Minibinder variants against an HTH cro/C1-type domain

The target is an HTH cro/C1-type domain-containing protein, and the sequence shown may be just one domain of it. Its site spans helices and loops, mixing exposed nonpolar side chains with charged ones and accessible backbone.

Target sequence: MDNHFVNTTEEEILNFYQNISKIVRNVRQKKGISQLDLALEIGIKSVAFYSNCESCRYGKHFNLEHLYKISKALDIDICSFFKYT

Starting minibinder, 94 residues: SELEKALSPVLKAMSPDIAKQILDVGKNILEGIQLGDEKDVIEIMSDAIGDFKKYMTKEQFKEFLDAIFKVAGGEMKGAKEIKKKMVDEFEAAQ

Co-folded model of the target and the binder:
């Protein structure tokens, strides 16, 4: 018997995270906040990890807790990170 | 680590917390060089250029780059061009 599930690819999932990270970068840059300052404000101990998440390098991406804290630090609605298509 | 020892002259002029952050960026750059991901190397440095400018002189930034490329062993293709581009961006940054 066939099981039905959503058919997604690794490329599609990567693109989903990349679009979120592009919005985070744009908002952070428009507010004039460096990656180091934002990483420290949200409790990310390594700006290198933050930088990889903001560009989805090496399999890194922001999780929901990161996005929540980023939304608070940037003073925006977290839903804004998902309005990119 | 080999990178930490190579970067020590630049890093010891910084607070321990900042030195750790700069070292971790250096490790990202090194990984990008070792993977041959020239685009990632440039992007990592460009994203951090304002932070580099805040904590380093131009000469310290040159030392930082030279140390990373030396630790990577052998020059990656285009290494001289990348270093020049990043030094030019460093000088142009606010």
């Amino acid at each position: 018997m066939d099981n039905h599930f959503v058919n997604t690819t690794e490329e599609e999932i990567l693109n989903f995270y990349q679009n979120i990270s592009k919005i985070v970068r744009n908002v952070r840059q428009k507010k004039g906040i460096s990656q180091l300052d934002l990483a420290l404000e949200i409790g990310i101990k390594s700006v290198a990890f933050y930088s990889n998440c903001e560009s989805c390098r090496y399999g890194k991406h922001f999780n929901l807790e990161h996005l929540y804290k980023i939304s608070k630090a940037l003073d925006i609605d977290i839903c804004s990170f998902f309005k990119y298509t | 680590s080999e990178l930490e020892k190579a970067l020590s002259p630049v890093l010891k002029a910084m607070s321990p917390d900042i030195a750790k952050q700069i070292l971790d960026v250096g490790k990202n750059i090194l990984e990008g060089i070792q993977l041959g991901d020239e685009k990632d190397v440039i992007e990592i440095m460009s994203d951090a250029i304002g932070d580099f400018k805040k904590y380093m002189t131009k000469e310290q930034f040159k030392e930082f780059l030279d140390a990373i490329f030396k630790v990577a062993g052998g020059e990656m293709k285009g290494a001289k061009e990348i270093k020049k581009k990043m030094v030019d961006e460093f000088e142009a940054a606010q």

The binder docks through helices 2 and 3. From helix 2, Gln21 and Asn28 meet the target around Val47 and Ala48, while Glu31 and Leu35 rest against target Tyr58. Helix 3 runs from target Arg57 past Arg25 to Leu36. All structures and outcomes here are computed predictions, not experimental measurements. Each trial ranks a variant against the template, meaning the best design so far.

Trial 1 is I44Y, which is predicted to bind less well than the template. Binder Ile44 lies against target Arg57, and with tyrosine there the model finds no reliable pose. The ring may be too bulky for that space. Ile44 stays.

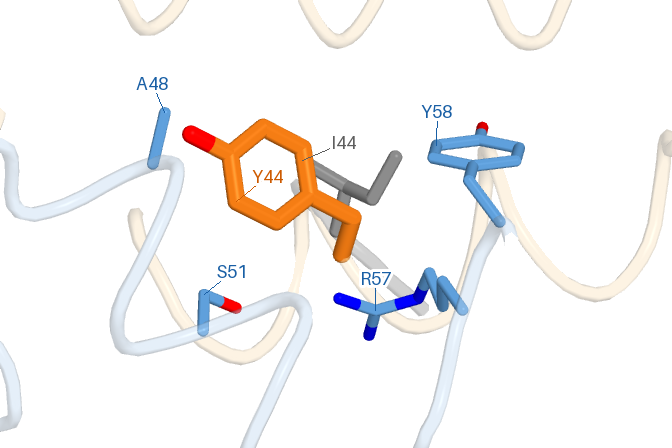
I44Y near target Arg57 and Tyr58, with the old side chain gray, the new one orange and target residues blue. Only one of the repeated predictions is pictured each time, with dashes for its possible hydrogen bonds; the text counts only contacts that most of the models share.

Under N28L+D37K in trial 2, the modelled interface becomes much stronger. Binder Asn28 hydrogen-bonds to target Asn52 and the Ala48 backbone, whereas leucine simply packs against both residues. In a binder loop, Lys37 reaches target Tyr58, where aspartate has no lasting contact. Better packing is a plausible cause, though the credit cannot be divided. Both replacements enter the template.

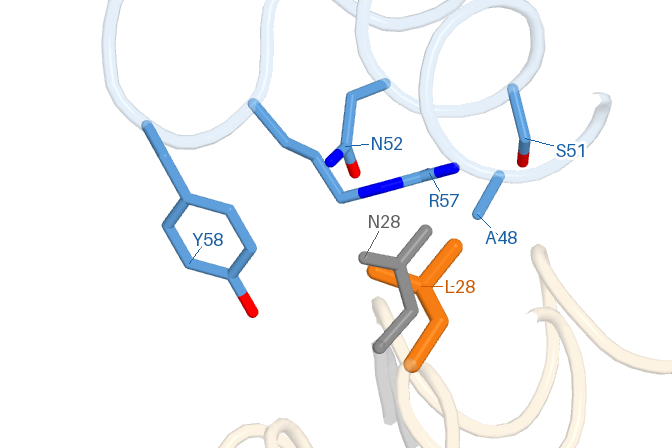
N28L beside target Ala48, Ser51 and Asn52.

For Q21L+I44W, trial 3, the predicted change in binding is a large decrease, and the docking becomes uncertain. Leucine cannot reproduce the hydrogen bonds from binder Gln21 to the backbone of target Lys45 and Val47, and tryptophan may crowd target Arg57. Either could be responsible, and neither is kept.

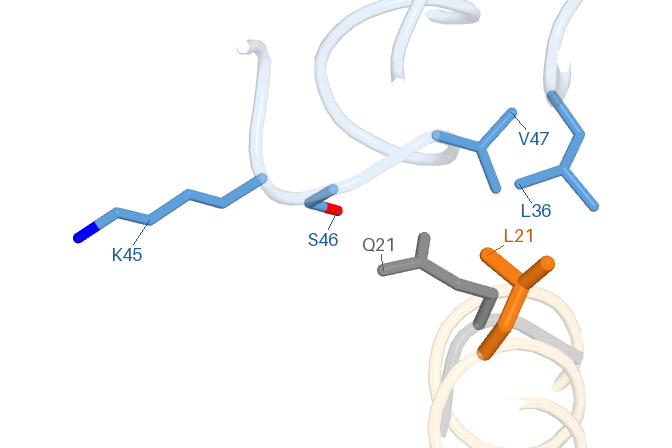
Q21L overlaid on the template's pose, near target Leu36, Lys45 and Val47.

The D51I variant of trial 4 is expected to be a worse binder than the template. Isoleucine still touches target Leu36, but lacks the hydrogen bonds that binder Asp51 makes to target Ser34 and the Leu36 backbone. Those bonds apparently outweigh any repulsion from nearby target Asp37, and Asp51 remains.

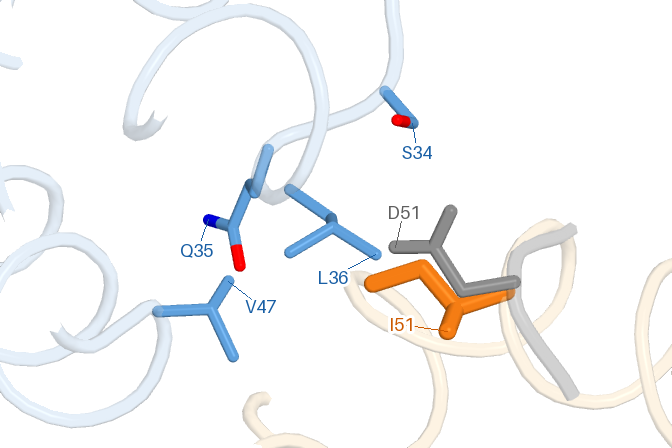
D51I beside target Ser34, Gln35 and Leu36.

Judged against the template, Y55L in trial 5 leaves predicted binding about the same. Tyr55, in a binder loop, only grazes target Leu36, and leucine makes no persistent contact. Binder Asp51 also loses its bond to the target Leu36 backbone, at no evident cost. The ring seems to contribute little, and the template is unchanged.

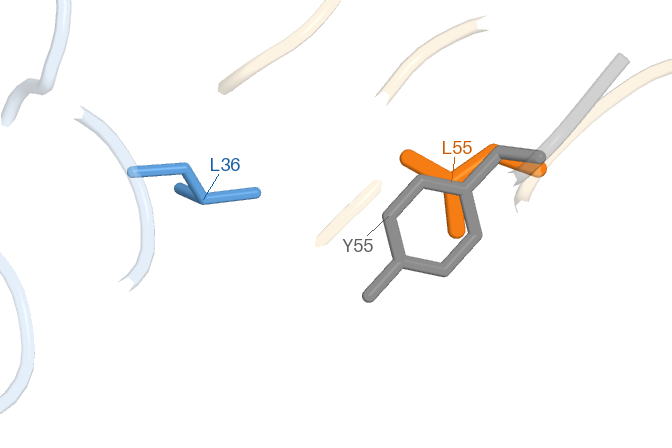
Y55L near target Leu36.

Under L28A+L35M in trial 6, the computed interface becomes much weaker. Binder Ala28 scarcely reaches target Ala48 and no longer meets Asn52, while binder Met35 still lies against target Tyr58. Elsewhere, binder Asp40 gains a hydrogen bond to that tyrosine, but binder Glu31 leaves it, and binder Glu43 loses target Arg25 and Ser55. Reduced packing at position 28 is a likely cause, though it is not tested alone. The pair is dropped.

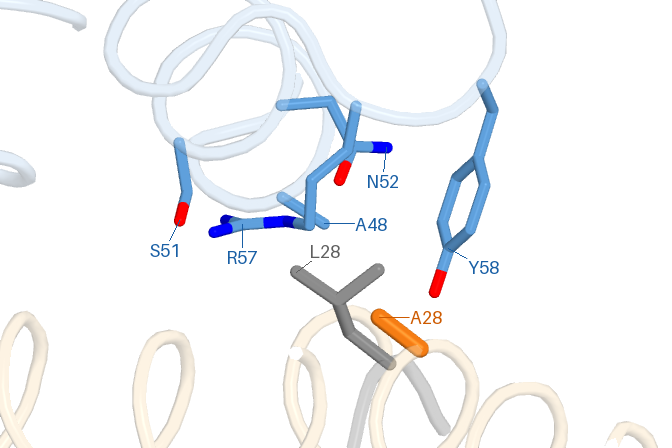
L28A facing target Ala48 and Asn52.

For E43P, trial 7, the predicted change in binding is an increase. Proline in helix 3 gives up the glutamate's salt bridges to target Arg25 and Arg57 and its hydrogen bond to Ser55. Binder Asp24 now bonds to target Ser46, and binder Phe52 meets target Leu36. Binder Asp51 trades target Ser34 for the Gln35 backbone and sits clear of target Asp37, while binder Leu28 loses target Asn52. Since proline makes no stable contact itself, the benefit may come from a shift in how the binder sits. Pro43 joins the template.

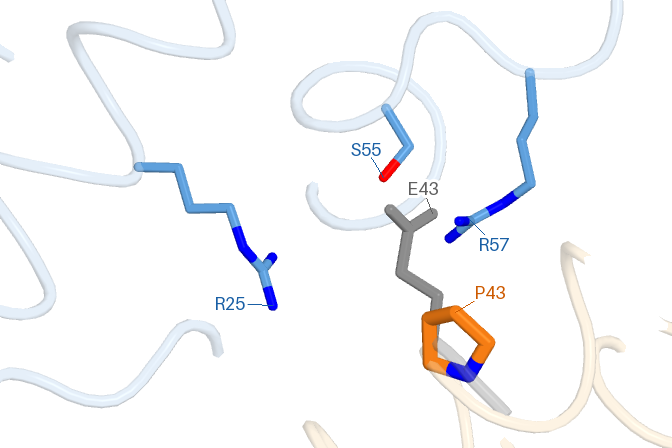
E43P near target Arg25, Ser55 and Arg57.

The E31M+D51N variant of trial 8 is predicted to be a far worse binder, with no dependable pose. In the template, binder Glu31 rests on target Tyr58, and binder Asp51 bonds to the backbone of target Gln35 and Leu36. A neutral amide may suit that backbone less well than a carboxylate, but methionine could also contribute. Neither is retained.

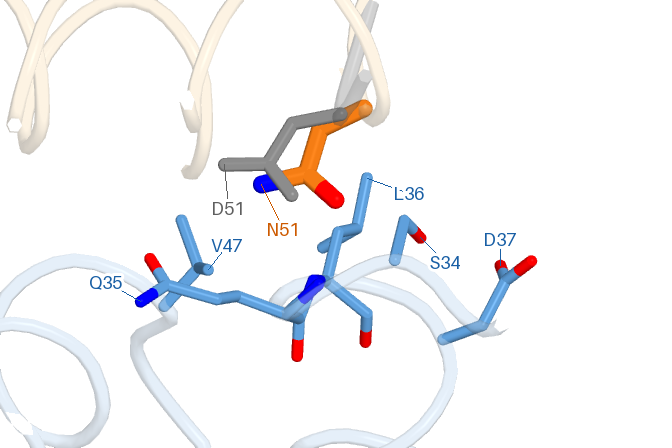
D51N overlaid on the template's pose, near target Gln35, Leu36 and Asp37.

Compared with the template, L28M+D47T in trial 9 greatly diminishes predicted binding and leaves the pose unresolved. Threonine removes the charge that pairs binder Asp47 with target Arg25, and may lose its hydrogen bond to target Gln35. Methionine puts a more flexible chain where leucine meets target Ala48. The two effects cannot be separated, and the template stands.

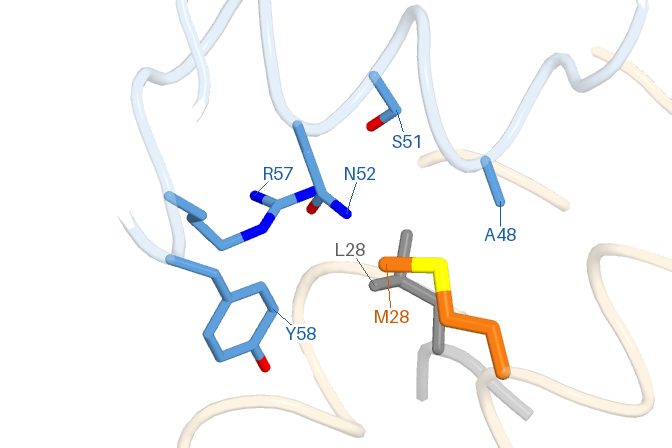
L28M near target Ala48, Ser51 and Asn52.

Under L28V+D51E in trial 10, the interface is expected to become much weaker, and the binder cannot be placed reliably. Valine may fall short of target Ala48. Glutamate keeps the charge of binder Asp51 but may be too long for its bonds to the target backbone. Both are set aside.

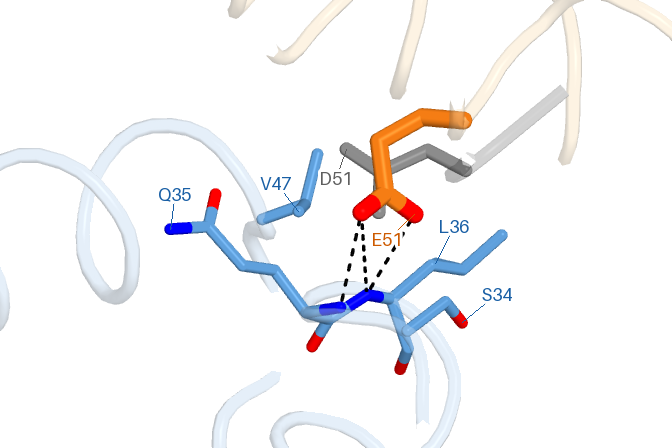
D51E near target Ser34, Gln35 and Leu36.

For K37L+D51M, trial 11, the computed change in binding is a large decrease, with no trustworthy docking. The pair removes the binder lysine that lies against target Tyr58 and the carboxylate that holds the backbone of target Gln35 and Leu36. The second loss fits the D51I result, but either may matter. Neither replacement is carried forward.

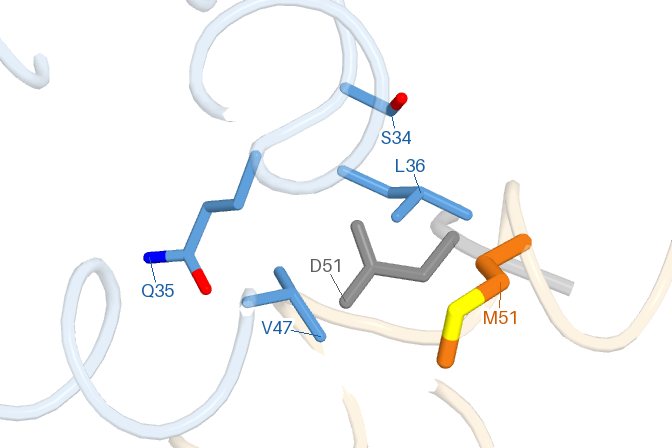
D51M overlaid on the template's pose, beside target Gln35 and Leu36.

The Q21H+L28E variant of trial 12 is modelled as a far worse binder, and its pose is uncertain. Histidine may not reach the target backbone as binder Gln21 does, and glutamate brings a charge to the position facing nonpolar target Ala48. The template keeps Gln21 and Leu28.

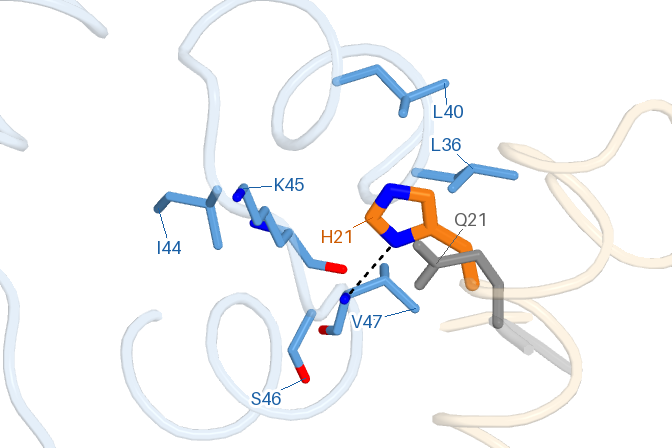
Q21H near target Leu36, Lys45, Ser46 and Val47.

Judged against the template, D17L+G50Y in trial 13 improves predicted binding. Asp17 in binder helix 2 has no lasting target contact, whereas leucine settles against target Leu40. Tyr50 in binder helix 3 only brushes target Ser34, as glycine does. The added hydrophobic contact is the likelier explanation, although no variant isolates it. Both replacements enter the template.

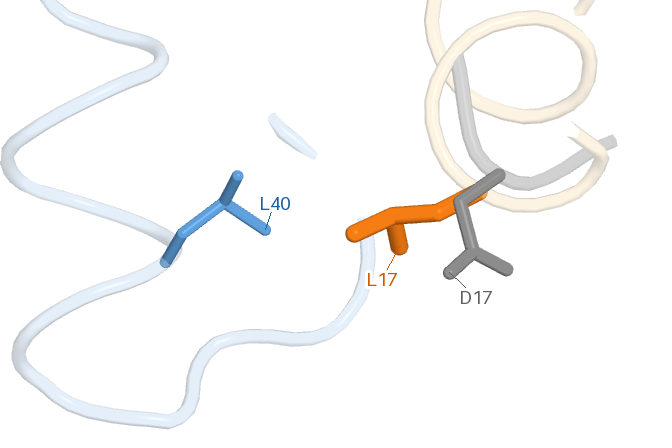
D17L beside target Leu40.

Under Q21D+L28N in trial 14, the modelled interface becomes much weaker. The shorter binder Asp21 keeps a backbone bond to target Val47 and packs there, but loses target Lys45 and Leu36. Binder Leu17 and Asp24 also part from target Leu40 and Ser46, respectively. Binder Asn28 regains its hydrogen bond to target Asn52, which evidently does not compensate. The pair is not kept.

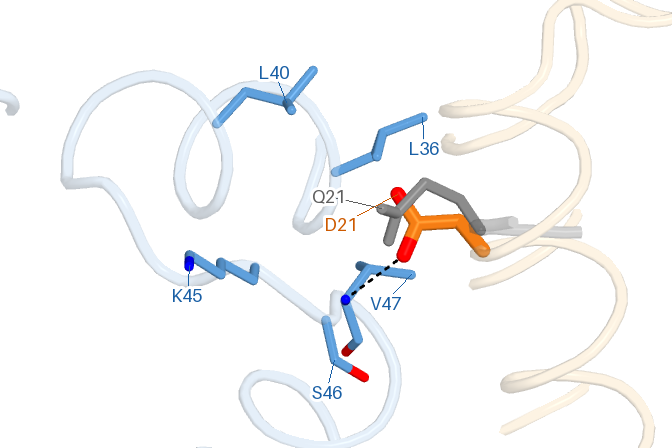
Q21D near target Leu36, Lys45 and Val47.

For L28P, trial 15, the predicted change in binding is a large decrease. Proline loses the contact with target Ala48, and binder Glu31, Leu35 and Lys37 all come away from target Tyr58. A proline here probably distorts helix 2, which would explain losses so far along the chain. Leu28 stays.

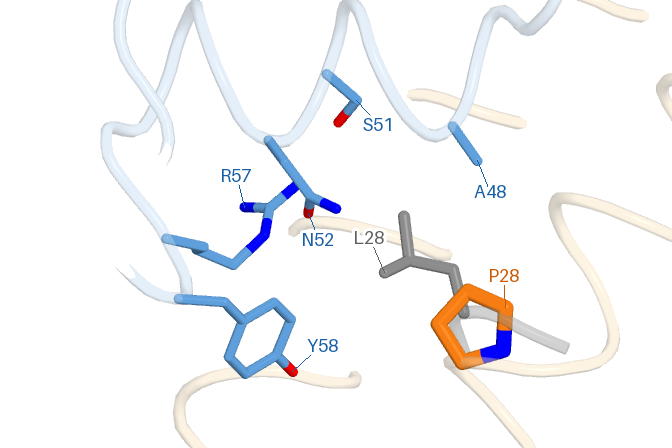
L28P with target Ala48, Asn52 and Tyr58.

The D47H+D51Y variant of trial 16 is expected to bind far worse than the template, and no convincing pose emerges. Rings replace two helix 3 carboxylates, one paired with target Arg25 and the other bonded to the backbone of target Gln35 and Leu36. Lost charge and added bulk may both count. Both aspartates remain in the template.

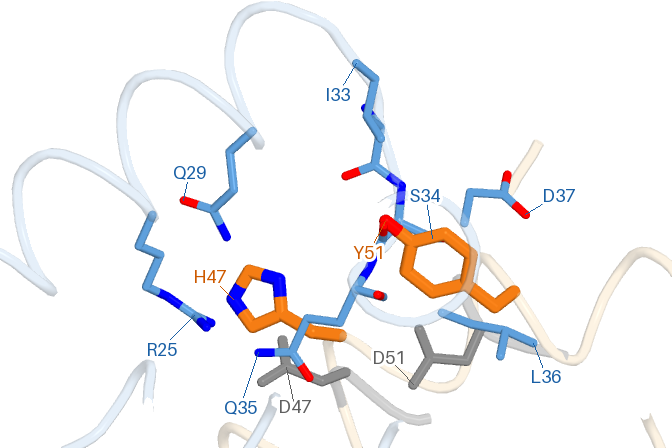
D47H+D51Y overlaid on the template's pose, near target Arg25, Gln35 and Leu36.

Relative to the template, G32A+A48S in trial 17 diminishes predicted binding. Binder position 32 only skims target Tyr58 with either residue, and binder position 48 stays out of regular contact. Binder Glu31 and Leu35 lose target Tyr58 as binder Asp40 engages it, binder Leu28 regains target Asn52, and binder Asp47 loses its hydrogen bond to target Gln35. The replaced residues' own contacts do not explain the result, which suggests an indirect shift. Neither is adopted.

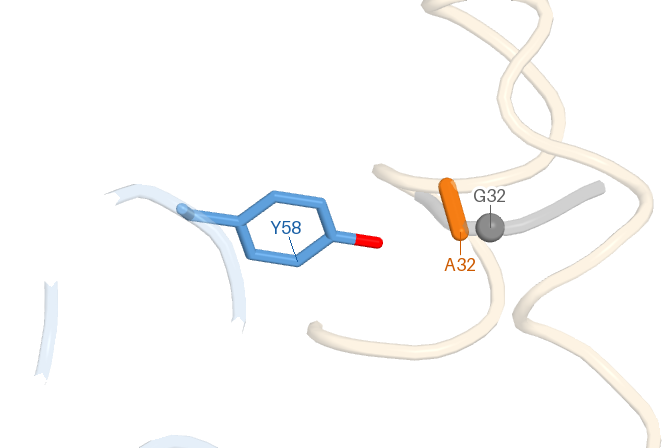
G32A near target Tyr58.

Under K54V in trial 18, the computed interface becomes much weaker, with no reliable pose. Lys54, in a binder loop, forms a salt bridge with target Asp37 that short, neutral valine cannot make. As this is a single replacement, the charge pair appears important. Lys54 is retained.

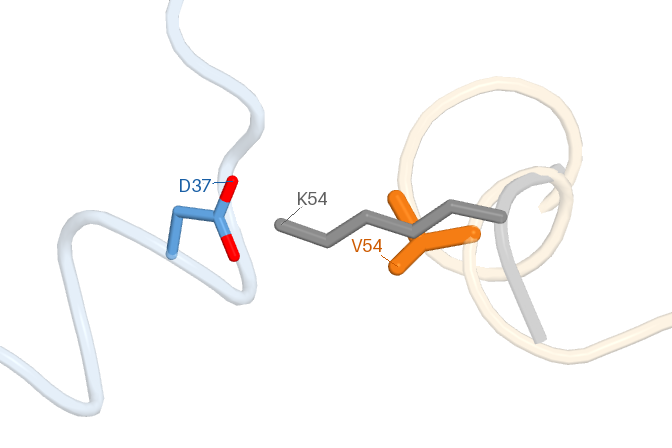
K54V overlaid on the template's pose, beside target Asp37.

The best design in the series is the trial 13 variant, which carries D17L+N28L+D37K+E43P+G50Y. It is predicted to bind far better than the starting design, and its interface is modelled with confidence.

Final sequence: SELEKALSPVLKAMSPLIAKQILDVGKLILEGIQLGKEKDVIPIMSDAIYDFKKYMTKEQFKEFLDAIFKVAGGEMKGAKEIKKKMVDEFEAAQ

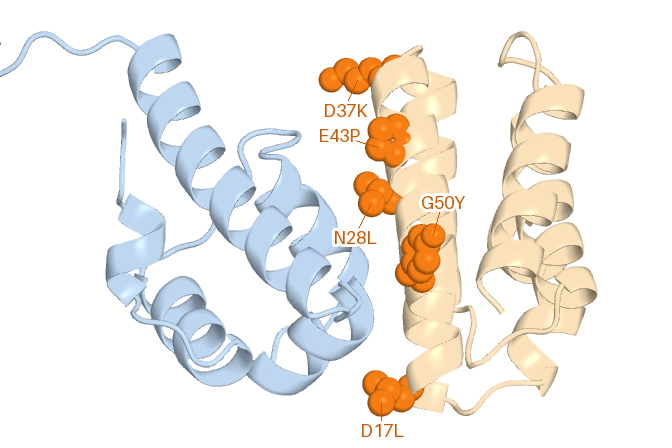
The whole final complex, with the target pale blue, the binder pale orange and side chains that differ from the start as orange spheres.

The predictions favor a binder that combines nonpolar packing with a few closely fitted polar anchors. On binder helix 2, they favor leucine at 28 against target Ala48, probably leucine at 17 against target Leu40, and glutamine at 21 to reach the backbone of target Lys45 and Val47. Binder Glu31, Leu35 and Lys37 cover target Tyr58. On helix 3 and the following loop, they favor isoleucine at 44 against target Arg57, aspartate at 47 for target Arg25, aspartate at 51 for the backbone of target Gln35 and Leu36, and lysine at 54 for target Asp37. Binder position 43 fares better with proline than with a salt-bridging glutamate.

The clearest things to avoid in the binder, each shown by a single replacement, are proline at 28, tyrosine at 44, isoleucine at 51 and valine at 54. Paired replacements also argue, less directly, against shrinking or charging Leu28, replacing Gln21 or Asp47, and exchanging Asp51 even for its close relatives.